# Minibinder design against a putative aspartyl protease from Mucilaginibacter

Target protease: MSYNLKVLTNGLVICEISVVNPGTGKTATCNALIDTGAEITLLCPSVFDELEFNDNQLAEGGTSSLDGDGKSKVAIVDMKLPSTNWTSFRTLVYRKDISKRVEYDAIIGVNILRNYQFVYHGAKKTAWLDEV

Starting binder: MRFEEIEGILKLFGTYMDPEDKKRLNRILALLKEYAETGDDSMYEEAEEAVEYIDPPYRDDLKELLEEALEAAREERRRRQ

The two are predicted to dock like this:
Amino acid sequence: MSYNLKVLTNGLVICEISVVNPGTGKTATCNALIDTGAEITLLCPSVFDELEFNDNQLAEGGTSSLDGDGKSKVAIVDMKLPSTNWTSFRTLVYRKDISKRVEYDAIIGVNILRNYQFVYHGAKKTAWLDEV
Amino acid sequence: MRFEEIEGILKLFGTYMDPEDKKRLNRILALLKEYAETGDDSMYEEAEEAVEYIDPPYRDDLKELLEEALEAAREERRRRQ
């Protein structure tokens, strides 16, 4: 099964995602950057907070960035691409400010991507995820 | 990542597990804590084996975090020697 991704004119690979609080069914949608350079998957604070996690649904975890290490809220979500059958069941996400970018509010990192063949053809402006 | 942080995150997965899988997860964590405190290699070996029996439906991030927990427990044991 292949899942087409959008390649922007600047080369960034973006997809719309739906994220769900598994405890309540509370749902949010946003655009996510596909980022093979990120070890973890991030949601910006506004998207993360929309899911309304209770204290017992949260943990703290360390994050690393170019600006230094820190502690961030961490939660479990179920994630999907709304127009497809693609799902990521019980996925770890970190609450983290993502630089003010209009193109995306989330970053899909290697914790998800390592389960797929990610294909990026920069000259053709095409990209997709293949199930392996 | 330190063992305590990994443990906290693993317990989040436990929140959404059925009772049998949650019991397996909690046993793994208990074995690794005992290993870190006592150095009893049989505790580490039992935990390592138990990680292999974790069911696929929970394994997007779970298996990797369990592998990190195994490594963090060994690092904690080394620091105490």
């Amino acid at each position: 099964m292949s899942y087409n991704l959008k390649v922007l004119t600047n080369g960034l690979v973006i997809c719309e995602i739906s994220v769900v609080n598994p405890g309540t069914g509370k749902t949010a949608t946003c655009n996510a950057l596909i980022d093979t350079g990120a070890e973890i998957t991030l949601l910006c604070p506004s998207v993360f907070d929309e899911l309304e996690f209770n204290d017992n649904q949260l943990a703290e975890g360390g994050t690393s960035s170019l600006d230094g290490d820190g502690k961030s809220k961490v939660a479990i979500v179920d994630m999907k691409l709304p127009s497809t059958n693609w799902t990521s069941f019980r996925t770890l996400v970190y609450r983290k400010d993502i630089s003010k970018r209009v193109e995306y509010d989330a970053i899909i990192g290697v914790n998800i991507l390592r389960n797929y063949q990610f294909v990026y053809h920069g000259a053709k402006k095409t990209a997709w995820l293949d199930e392996v | 990542m330190r063992f305590e942080e990994i443990e906290g995150i693993l317990k989040l997965f436990g929140t959404y597990m059925d009772p049998e899988d949650k019991k397996r997860l909690n046993r793994i964590l208990a074995l690794l804590k005992e290993y870190a405190e006592t150095g009893d290699d049989s505790m580490y070996e039992e935990a390592e084996e138990a990680v292999e029996y974790i069911d696929p439906p929970y394994r997007d991030d779970l298996k990797e975090l369990l592998e990190e927990a195994l490594e963090a427990a060994r690092e904690e044991r080394r620091r105490r020697q």

All structures and binding effects below came from computation, not measurement.

## Step 1: G8M and F13E

G8M with F13E was expected to weaken binding greatly, and no reliable complex was modelled. In binder helix 1, G8 had only grazed target A59, while F13 had rested on target I76, R90 and L92. A charge on this largely hydrophobic patch was probably costly, though methionine's bulk may also have mattered. The starting design remained the parent.

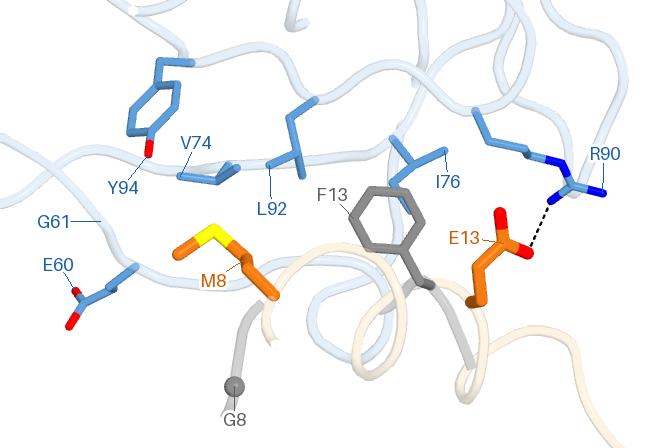
F13E and G8M near target V74, I76, R90 and L92, with old side chains gray, new ones orange and target residues blue. These views use one predicted model apiece and draw its polar contacts as dashes; the description keeps to bonds found in a majority of the models.

## Step 2: P57V and E64D

P57V with E64D — predicted call: better. In helix 4, valine packed against target F89, which proline had only brushed. The shorter D64 formed a salt bridge with target R114, where glutamate had simply packed. Either change could explain the gain, and both were carried into the new parent.

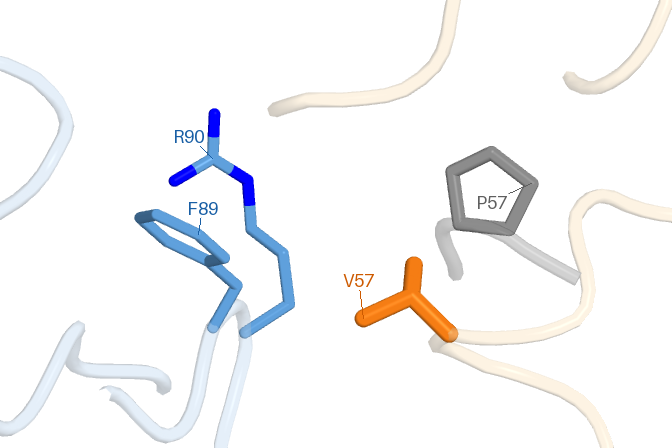
P57V beside target F89 and R90.

## Step 3: F13L and Y58D

Relative to the parent, F13L with Y58D seemed to disfavor the modelled complex. Leucine kept phenylalanine's contacts with target I76 and L92, but D58 lost tyrosine's packing against target R90, making it the likelier cause. Neither mutation was kept.

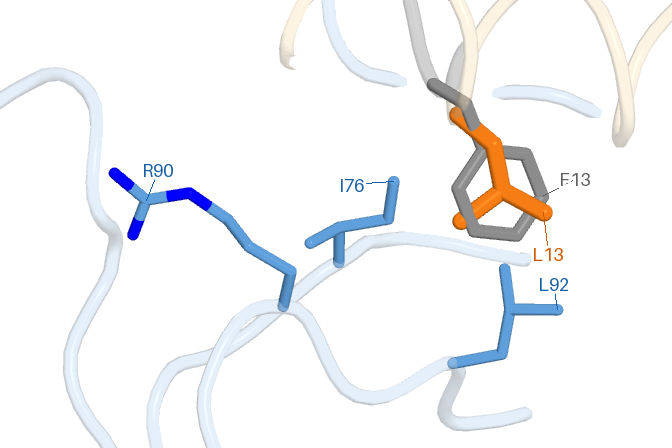
F13L with target I76, R90 and L92.

## Step 4: Y16P and D64S

Y16P with D64S was expected to weaken binding sharply and gave no dependable pose. Binder loop residue Y16 had lain against target P22, I76 and R90 and hydrogen-bonded to target Q57. Proline lacks that aromatic ring and hydroxyl, and serine cannot replace D64's salt bridge to target R114. Both were dropped.

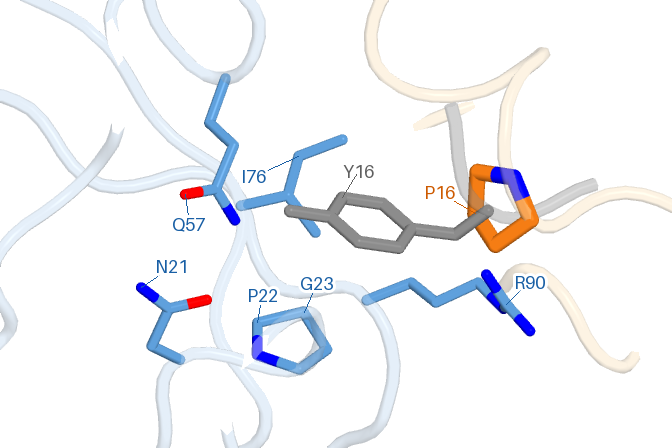
Y16P near target P22, Q57, I76 and R90.

## Step 5: I9G and Y58N

I9G with Y58N — predicted call: far worse. I9 had packed against target V74 and L92, whereas glycine hardly reached L92. N58 lost hold of target R90. The binder shifted and its E5 lost a salt bridge to target K71, suggesting that the removed side chains had helped seat it. The parent stood.

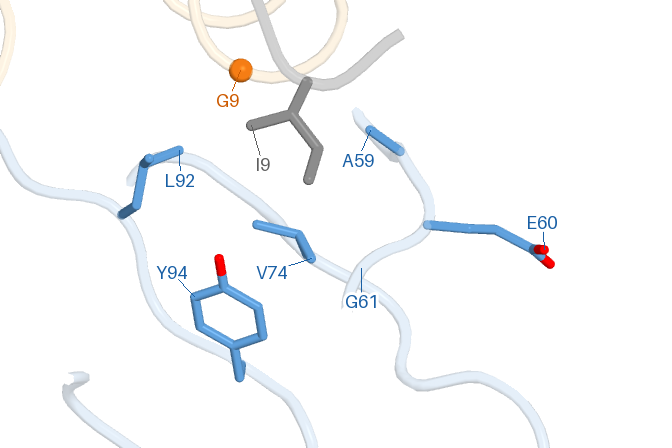
I9G near target V74, L92 and Y94.

## Step 6: L12F and D60Y

Compared with the parent, L12F with D60Y was predicted to strongly disfavor association, leaving the binder's placement uncertain. L12 had nestled between target Q57–A59 and V74–I76, where phenylalanine may not fit. D60 had only skimmed target R114 and N115, but tyrosine there could also have interfered. Both were discarded.

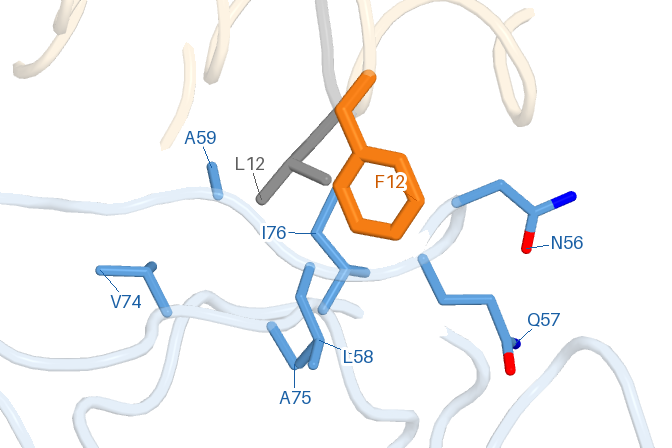
L12F among target Q57, L58, A59, V74, A75 and I76.

## Step 7: L12Y and Y16T

L12Y with Y16T was expected to weaken binding severely, and no convincing pose emerged. Tyrosine may have crowded leucine's site, while threonine was probably too short to span target P22, Q57 and R90 as Y16 had. The parent was retained.

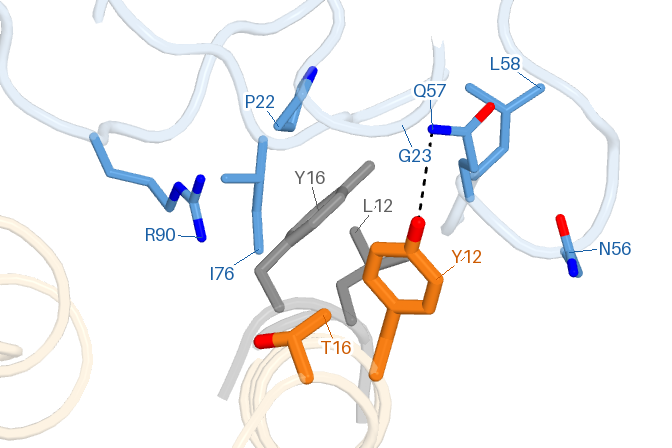
L12Y and Y16T with target P22, Q57, L58, I76 and R90.

## Step 8: M1E and I9E

M1E with I9E — predicted call: much worse. E1 gave up methionine's packing against target G61 and G62. E9 still met target L92 and hydrogen-bonded to target Y94, but lost target V74. The new bond may not have repaid the cost of partly burying a charge. Neither was kept.

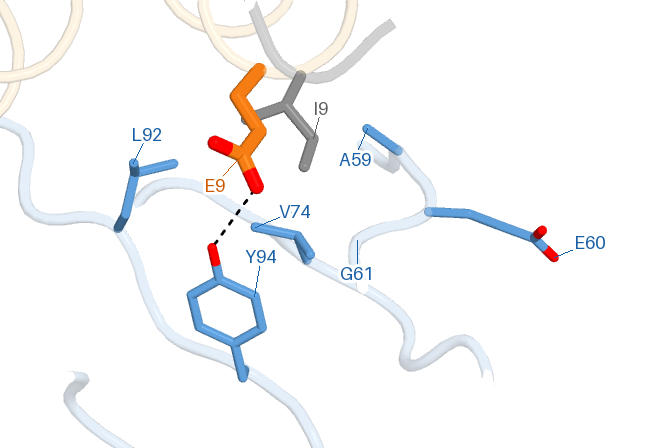
I9E beside target V74, L92 and Y94.

## Step 9: E5D and Y58L

Relative to the parent, E5D with Y58L seemed to hinder binding in the prediction. D5 kept the salt bridge to target K71 and hydrogen-bonded to the backbone of target G62. L58 lost target R90 and binder V57 came off target F89, which pointed to helix 4 as the trouble. The parent stayed.

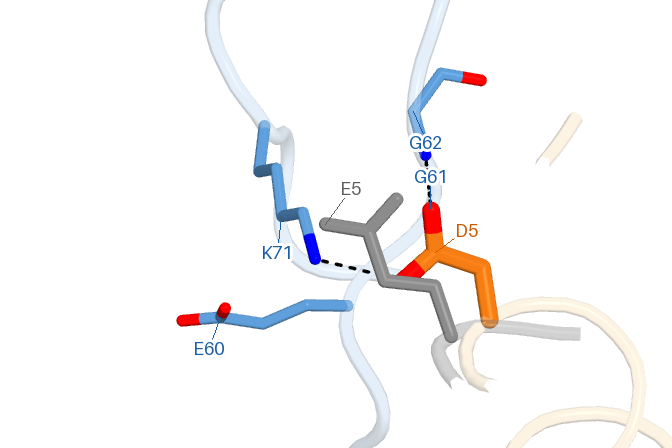
E5D near target G61, G62 and K71.

## Step 10: E5L and Y58H

E5L with Y58H was expected to weaken binding. Uncharged L5 forfeited the salt bridge to target K71 and only brushed target E60–G62. H58 lay against target F89 instead of R90, while binder V57 lost F89. Either mutation could have been responsible, and both were dropped.

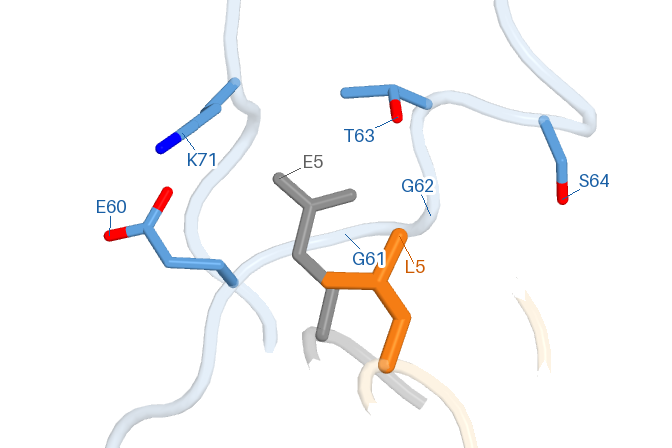
E5L near target E60, G61, G62 and K71.

## Step 11: E5D and D60E

E5D with D60E — predicted call: about the same. D5 still paired with target K71, and E60 remained at the fringe of target R114. With charge preserved, side-chain length appeared to matter little here. The parent was unchanged.

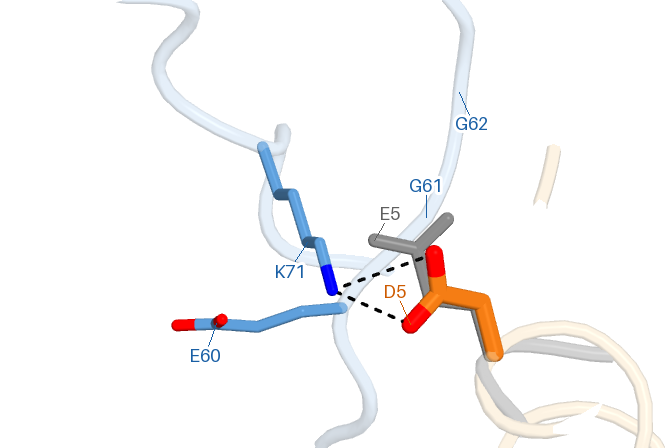
E5D with target K71 and E60–G62.

## Step 12: L31A and Y58H

Against the parent, L31A with Y58H was computed to disfavor complex formation. Position 31, in binder helix 2, had no lasting target contact with either side chain, though an effect on the fold was possible. H58 lost target R90 and scarcely met target F89, which binder V57 again released. Neither was kept.

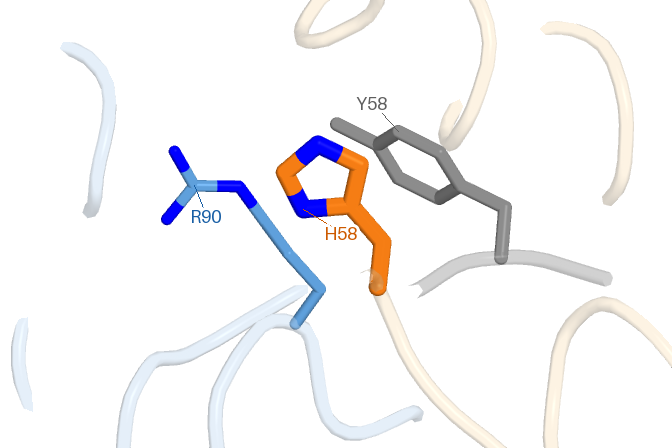
Y58H near target R90, with the old binder overlaid on the new pose.

## Step 13: T15A and Y58L

T15A with Y58L was expected to reduce affinity. A15 lost only a glancing contact with target N56, while L58 hardly reached target R90. Tyrosine's broad ring probably suited the arginine better than leucine did. The parent stood.

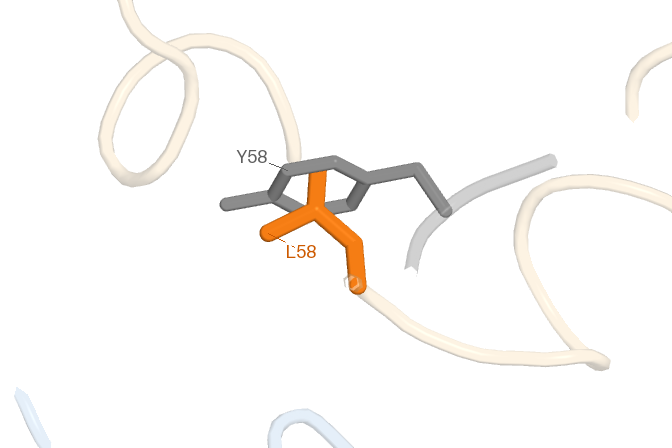
Y58L, with the old binder overlaid on the new pose and no target residue near enough to draw.

## Step 14: Y16K and D60E

Y16K with D60E — predicted call: far worse, with no reliable pose. D60E had been tolerated in step 11, so suspicion fell on Y16K, which would replace a ring beside target R90 with a repelling positive charge. Both were discarded.

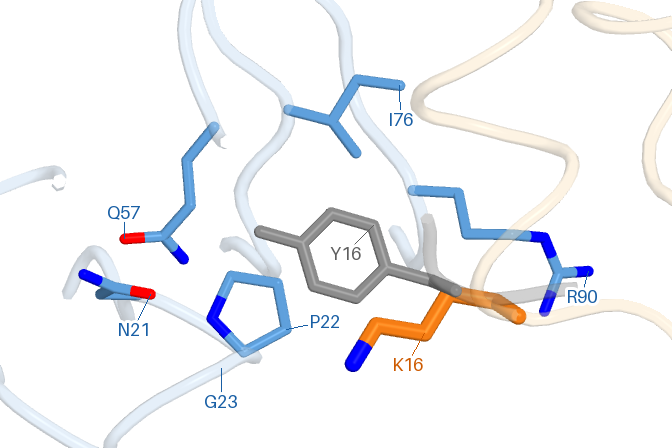
Y16K near target P22, Q57, I76 and R90.

## Step 15: M1T and T15S

Relative to the parent, M1T with T15S seemed to make the modelled complex less favorable. T1 lost methionine's contacts with target G61 and G62, and S15 lost a faint one with target N56. Methionine's reach may have mattered more, but the two were not separated. Neither was kept.

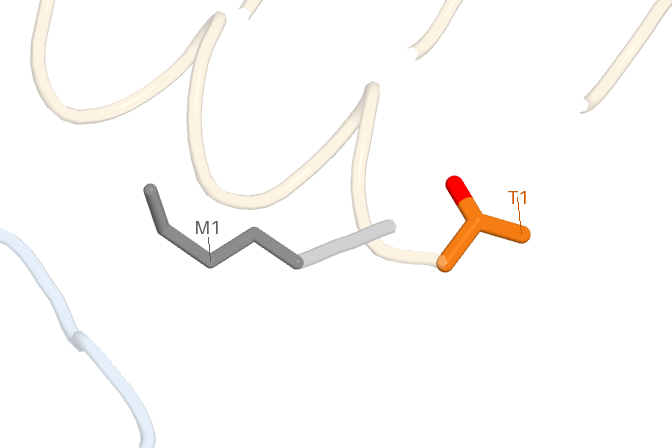
M1T, with the old binder overlaid on the new pose and no target residue within drawing range.

## Step 16: M1F and E5D

M1F with E5D was expected to weaken binding. F1 still covered target G61 and G62, and D5 kept the bridge to target K71 while losing its packing on G61. These contacts did not clearly explain the decline, although E5D's tolerance in step 11 implicated M1F. The parent stayed.

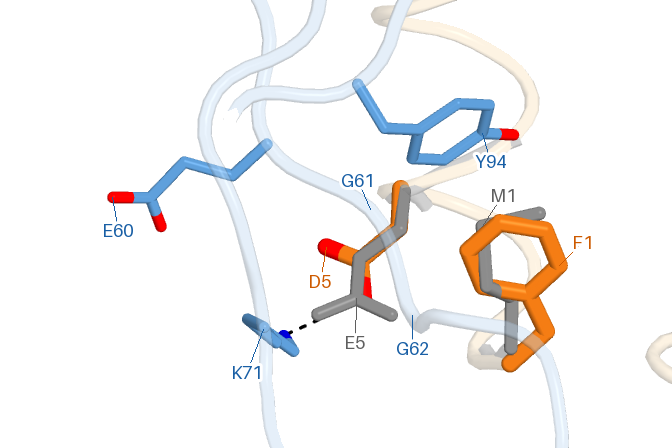
E5D and M1F with target G61, G62, K71 and Y94.

## Step 17: L12D and Y16F

L12D with Y16F — predicted call: much worse, without a trustworthy pose. Aspartate would put a charge in leucine's largely nonpolar site, probably the greater penalty. Phenylalanine kept Y16's ring but lacked its hydroxyl, the likely partner of target Q57. Both were dropped.

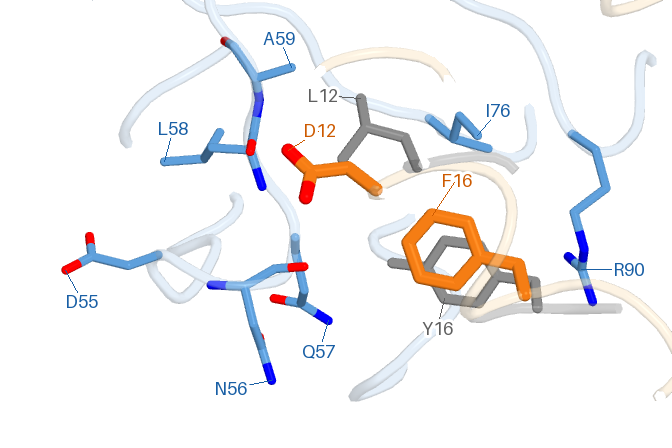
L12D and Y16F near target Q57, L58, I76 and R90, with the variant overlaid on the earlier pose.

## Step 18: F13V and D61N

Relative to the parent, F13V with D61N was predicted to favor complex formation. V13 kept target L92 but lost target I76. N61 traded a salt bridge with target R114 for a hydrogen bond to the backbone of target R90 and packing against L92. Binder Y16 also gained target G23, and binder D60 hydrogen-bonded to target N115. The smaller valine may have let the binder settle differently, but neither mutation was tested alone. Both entered the new parent.

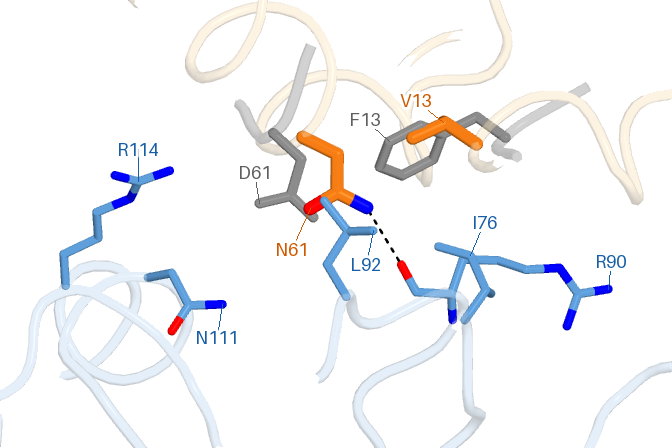
D61N and F13V with target I76, R90, L92 and R114.

## Step 19: V57Y and D60Y

V57Y with D60Y was expected to weaken binding greatly. Y57 left valine's place against target F89 and R90 and just grazed target N115. Y60 lost the hydrogen bond to N115 and lay against target I76 and R90 instead. The bulky rings appeared to have repositioned helix 4, and neither was kept.

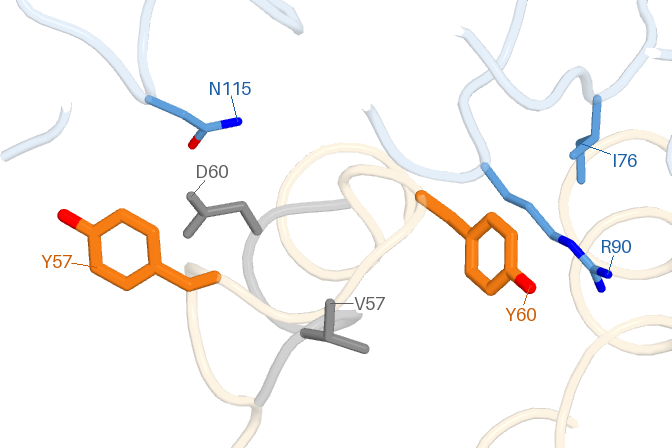
D60Y and V57Y near target I76, R90 and N115, with the old binder overlaid on the new pose.

## Resulting design

The best design came from step 18. It carried F13V, P57V, D61N and E64D and was predicted to bind far better than the start, with a confidently modelled interface.

Final binder: MRFEEIEGILKLVGTYMDPEDKKRLNRILALLKEYAETGDDSMYEEAEEAVEYIDPVYRDNLKDLLEEALEAAREERRRRQ

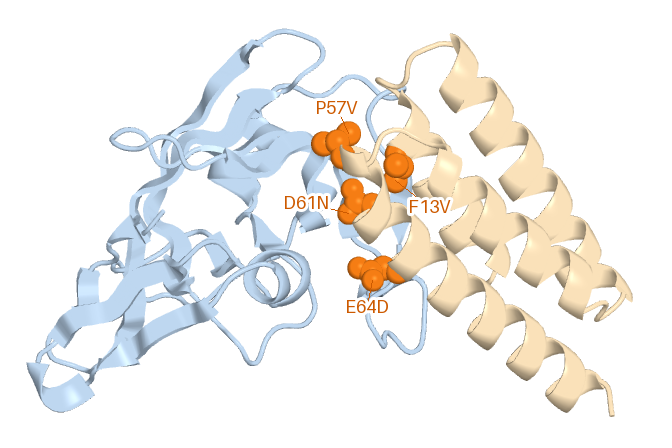
The final complex, with the target pale blue, the binder pale orange and side chains changed from the start as orange spheres.

## What the target wants from a binder

The predictions favored a hydrophobic face on binder helix 1, with L12 between target Q57–A59 and V74–I76, and I9 and V13 against target L92. Around it, they favored a flexible M1 over target G61 and G62, an acid at position 5 for target K71, and Y16 against target P22, G23, I76 and R90, hydrogen-bonded to Q57.

On binder helix 4, they favored a compact V57 against target F89 and R90, and tyrosine at 58 against R90. Short polar side chains completed the interface: D60 for target N115, N61 for the backbone of target R90, and D64 for target R114.

Predicted binding suffered in designs with acids at binder positions 9, 12 or 13, glycine at 9, leucine at 5, aromatic rings at 12, 57 or 60, or any tested replacement of M1, Y16 or Y58. Because mutations came in pairs, these single-position preferences remain inferences.